# Designing a minibinder for a flavin reductase like domain-containing protein

Target, flavin reductase like domain-containing protein: MKEISWDEALEWGSPYPYVLAVTVDKDGRPNAIGLAWWTFCSWEPKMLAISVGRERYSHECLEACGEFVLCFPSEEQKEGAWLCGTKSGRKIDKFKEGGFKAVPSKKVTPPIIEGSTVAFECKVVNKVETGDHTLFIGEIVAIHGTPERLKHLYSIHYRKLVSIDCRGNYKYNL

Starting minibinder: GKSLKDLYEELKALEKALKKTGNEKEAEEAKDMAEVIEEQFDLDDPGEYDAFYYYVLGMVERLERIVKNS

All structures and outcomes here come from model predictions rather than experiments.

## 1. M33Y+Y49F

Binder M33 grazes target R159, while binder Y49 packs against target Y18, L35, W82, G85 and Y158 and hydrogen-bonds to S155. Does M33Y+Y49F compromise binding?

It doesn't; predicted binding strengthens, and this variant becomes the parent sequence. Y33 hydrogen-bonds to target H157 and packs against R159. F49 loses the S155 bond but keeps the packing and adds target A36, suggesting that this largely nonpolar pocket needs no hydroxyl. Either mutation could be responsible.

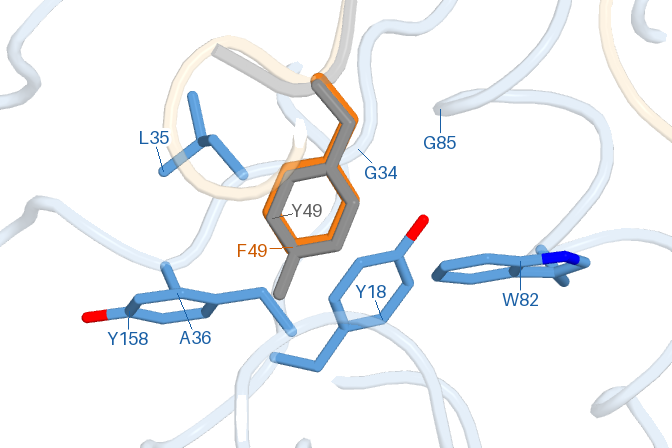
Y49F, old side chain gray and new orange, with target residues including Y18, L35, W82 and Y158 in blue. Each close-up shows one of several predicted models, with close polar atoms joined by dashes; the text counts only contacts that most of the models share.

## 2. D42G+Y55H

Binder D42 forms a salt bridge with target K91, and binder Y55 rests against target D7, L10, H157 and Y158. Is D42G+Y55H an improvement or a regression?

Neither; it is predicted to perform on par, so the parent sequence stays. G42 loses the bridge, and H55 retains only D7 and Y158. New contacts elsewhere, including a backbone hydrogen bond from binder F41 to target K87, may compensate.

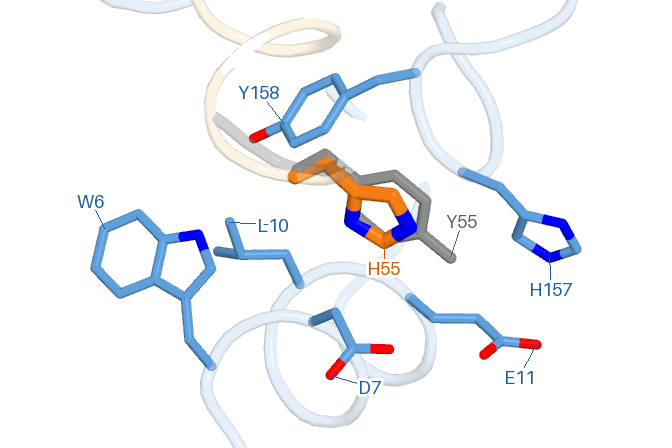
Y55H with target D7, L10, H157 and Y158.

## 3. D45E+R62H

Binder D45 brushes target S88. Binder R62 packs against target S5, D7 and E8, forming a salt bridge with D7. Is binding preserved, improved or reduced following D45E+R62H?

Predicted binding is greatly reduced, and the variant is dropped. No reliable pose emerges. Shorter, mostly neutral histidine probably suits this acidic patch poorly, though D45E may contribute.

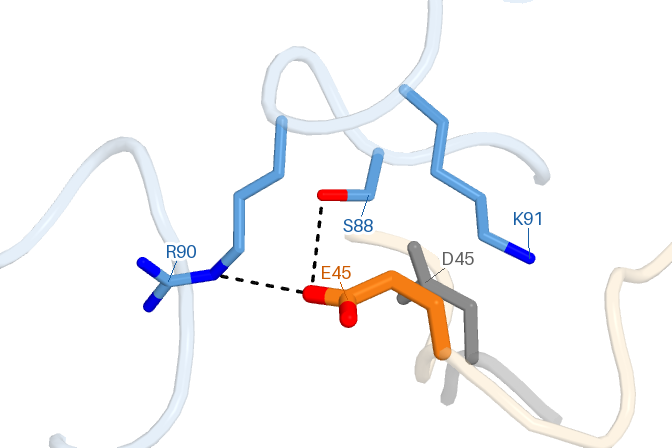
D45E with target S88, R90 and K91.

## 4. F41L+D50N

Binder F41 leans on target T86. Binder D50 forms a salt bridge with target R56 and hydrogen-bonds to H133 and the G53 backbone. Does F41L+D50N gain or lose affinity?

It loses much of its predicted affinity and is discarded. The model cannot place it with confidence. Neutral asparagine cannot form the salt bridge, a plausible cause, but F41L is not tested separately.

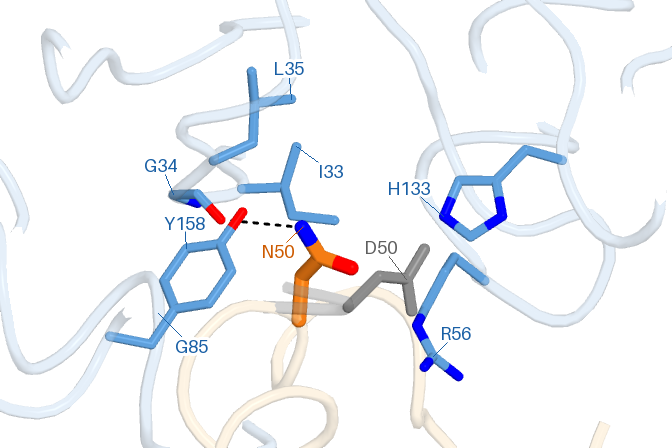
D50N with target R56, G85 and H133.

## 5. V36F

Binder V36, in the second helix, only just reaches target R159. Does V36F weaken binding?

No, it strengthens modelled binding and is carried forward. F36 packs against both target W82 and R159. The larger ring probably fills space that valine leaves empty between these flat side chains.

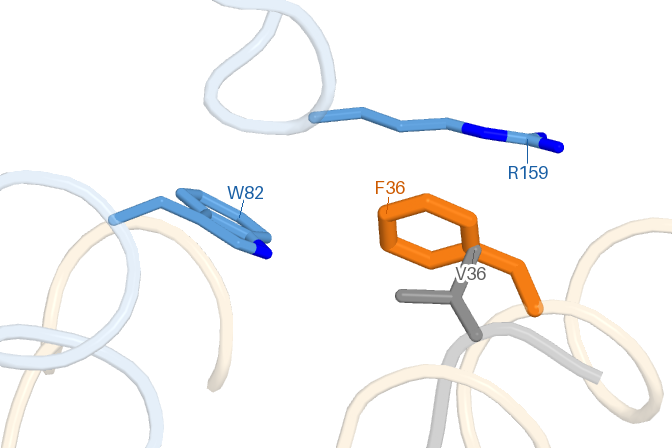
V36F with target W82 and R159.

## 6. E29R+E48R+Y54Q

Binder E29 sits near like-charged target D7. Binder E48 forms a salt bridge with target K94 and hydrogen-bonds to Y57, S58 and G85. Binder Y54 packs against target W37 and H133 and hydrogen-bonds to W6 and D132. Would E29R+E48R+Y54Q be an upgrade?

No, it is a severe predicted downgrade, without a dependable pose, and is rejected. Reversing the charge beside target K94 and removing the ring at binder position 54 could each outweigh any repulsion relieved by E29R.

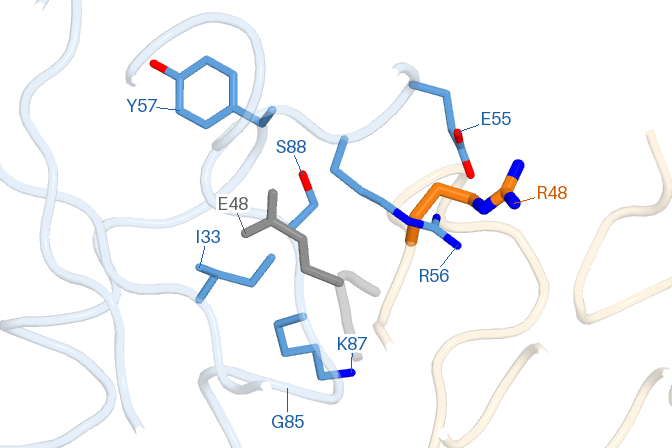
E48R, laid onto the parent sequence's pose, with target R56, Y57, G85 and S88.

## 7. L43P

Binder L43 lies in a loop and makes no lasting target contact. Does L43P compromise binding?

Yes, predicted binding is compromised, so leucine stays. P43 makes no lasting contact either. Proline might constrain the loop carrying binder E48 and F49, but the contacts do not explain the loss.

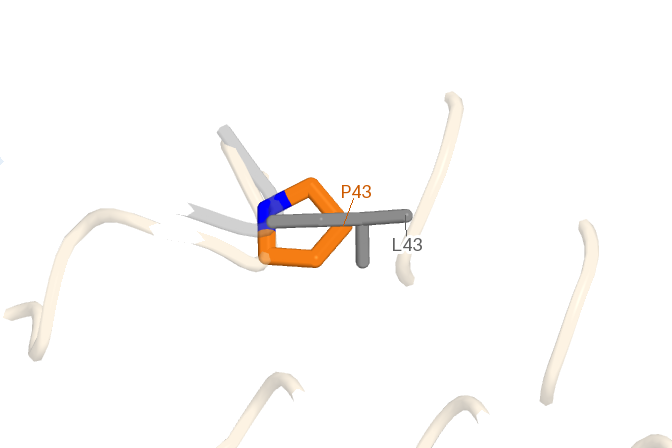
L43P, with no target residue close enough to draw.

## 8. D32Y+Q40N+E48A

Binder D32 forms a salt bridge with target R159, and binder Q40 hydrogen-bonds to target W82. Binder E48 engages target Y57, S58, G85 and K94. Is D32Y+Q40N+E48A an improvement or a regression?

It is a major predicted regression and is set aside. The binding pose becomes uncertain. Losing the acidic side chains is a likely cause, although no mutation is isolated.

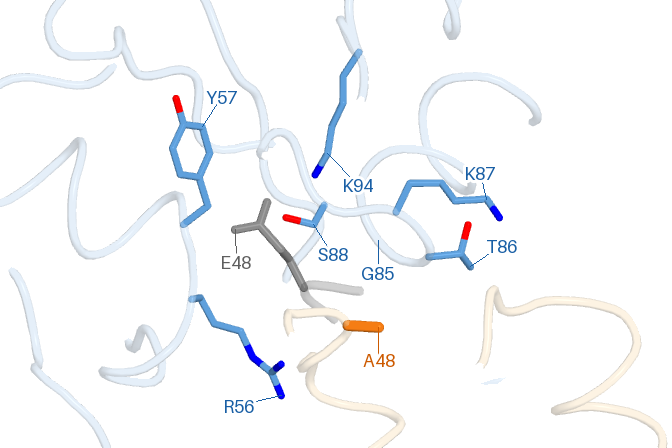
E48A, overlaid on the parent sequence's pose, with target Y57, G85 and K94.

## 9. Y53L

Binder Y53, in the third helix, makes only glancing contact with target R56. Is binding preserved, improved or reduced following Y53L?

It is reduced in the model, so tyrosine remains. L53 grazes target R56 just as lightly, leaving the result unexplained by contacts.

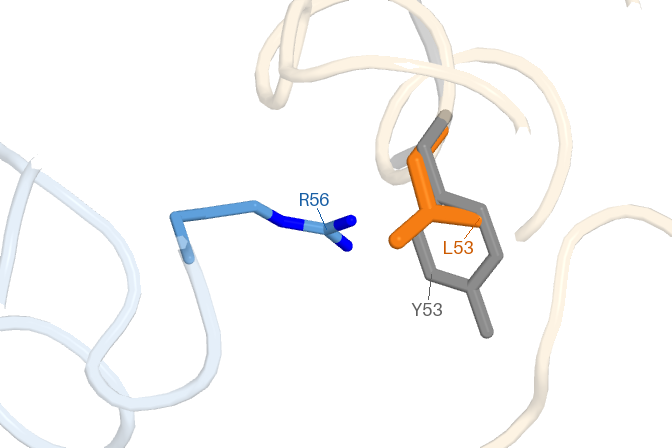
Y53L with target R56.

## 10. Y33F+F49I

Binder Y33 hydrogen-bonds to target H157 and packs against R159. Binder F49 fills the pocket lined by target Y18, L35, W82 and Y158. Does Y33F+F49I gain or lose affinity?

Computed affinity falls sharply, and neither mutation is kept. F33 retains the packing but loses the hydrogen bond, while I49 merely brushes target R56 and G85. A branched side chain probably cannot replace the ring in this pocket, though both mutations may matter.

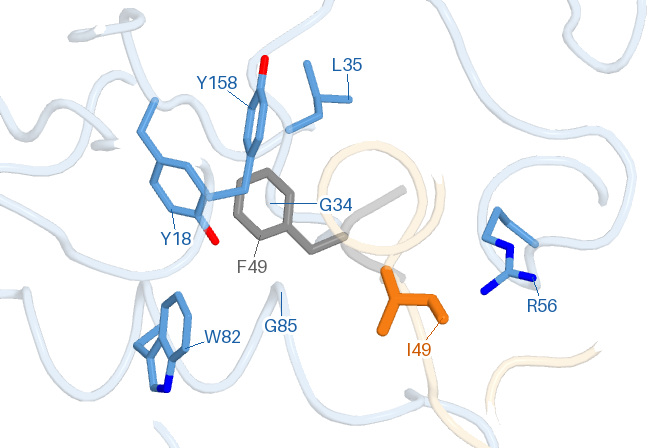
F49I with target Y18, L35, W82 and Y158.

## 11. Y8K+Q40N+P46D

Binder Y8 has no persistent target contact, Q40 hydrogen-bonds to target W82, and binder P46 skims target R56. Does Y8K+Q40N+P46D weaken binding?

No, it strengthens predicted binding, giving a new parent sequence. The mutated positions keep much the same contacts, but binder D42 gains a salt bridge with target K87, and binder D45 packs against that lysine. The loop may settle more favorably, though no single mutation can be credited.

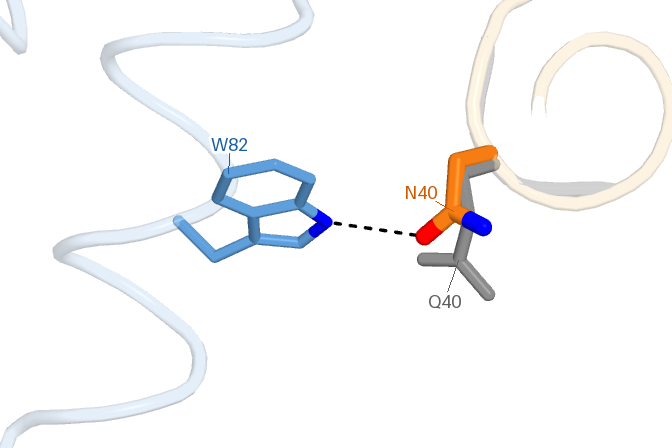
Q40N with target W82.

## 12. Y33M+N40Q+F49Y

Binder Y33 hydrogen-bonds to target H157, binder N40 to target W82, and binder F49 occupies the aromatic pocket. Would restoring the starting residues with Y33M+N40Q+F49Y be an upgrade?

No, the model predicts a downgrade, and the parent sequence stands. Q40 keeps its bond, but M33 loses target H157, and Y49 only grazes target G85 and T86. Salt bridges to target R159 and K87 also vanish. Tyrosine fits the pocket in the starting design, so its displacement probably depends on context.

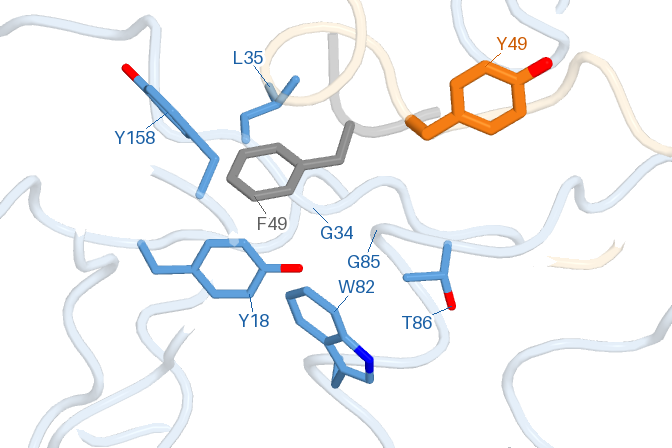
F49Y with target Y18, W82, G85 and T86.

## 13. D50T

Binder D50 links target R56, H133 and the G53 backbone. Does D50T compromise binding?

Yes, predicted binding is badly compromised, so aspartate stays. T50 loses the salt bridge and hydrogen bonds, packing against target G85 instead. Together with the earlier variant containing D50N, this suggests that the site needs a carboxylate.

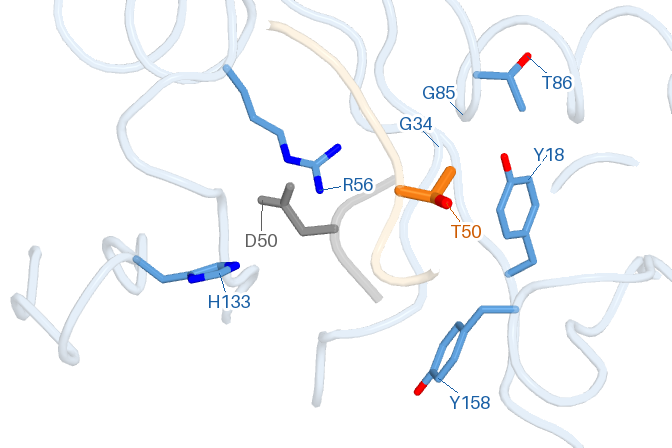
D50T with target R56, G85 and H133.

## 14. A13V+E24K+L43P

Binder A13 and E24 have no stable target contacts, and binder L43 now brushes target K91. Is A13V+E24K+L43P an improvement or a regression?

Neither; predicted binding is comparable, and the parent sequence is retained. None of the new residues contacts the target consistently. The earlier cost of L43P may depend on the background or be offset here.

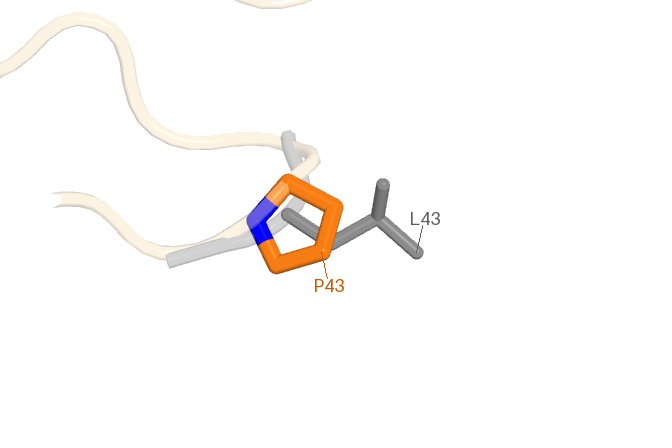
L43P, with no target residue near enough to show.

## 15. L57A

Binder L57, in the third helix, has no sustained target contact. Is binding preserved, improved or reduced following L57A?

Predicted binding is reduced, and leucine is kept. A57 makes no sustained contact either, but binder N40 loses its bond to target W82, and binder D42 switches from target K87 to K91. Leucine may support the fold that positions these residues.

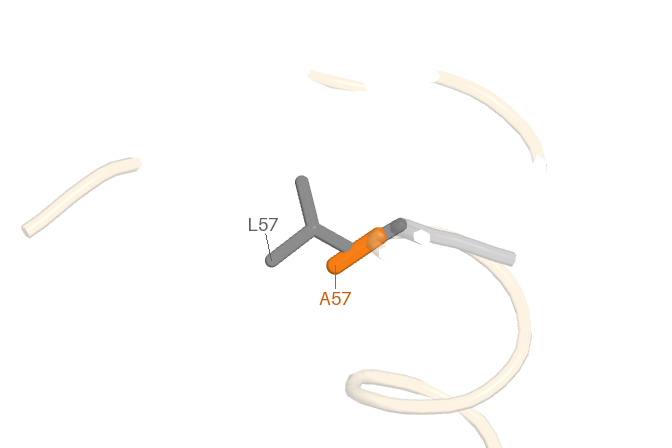
L57A, with no target residue in drawing range.

## What this target wants

The best design is variant 11, carrying Y8K+M33Y+V36F+Q40N+P46D+Y49F, with a confidently modelled interface and far better predicted binding than the start.

Final sequence: GKSLKDLKEELKALEKALKKTGNEKEAEEAKDYAEFIEENFDLDDDGEFDAFYYYVLGMVERLERIVKNS

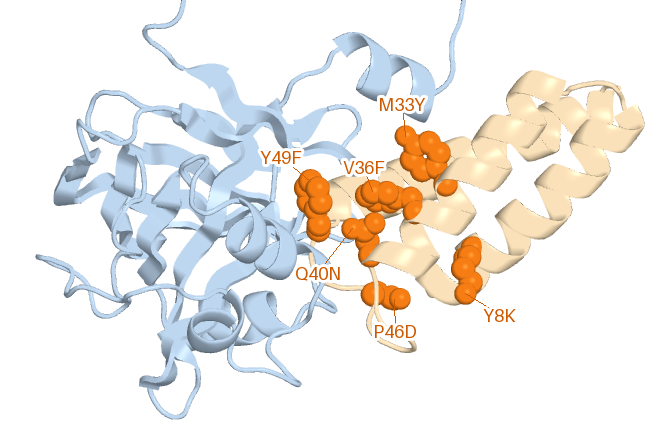
The final complex, target pale blue and binder pale orange, with side chains that differ from the start as orange spheres.

The predictions favor an aromatic and acidic cluster on the binder: F49 in the pocket of target Y18, L35, W82 and Y158, and D50 against target R56 and H133. They also favor binder F36 between target W82 and R159. On evidence from combined mutations only, they support binder E48 facing target S58 and K94, binder Y33 reaching target H157, and binder R62 beside target D7.

They disfavor removing the acids at binder positions 48 and 50 or the ring at 49. Shrinking binder Y53 or L57 also costs predicted binding, although neither makes much target contact.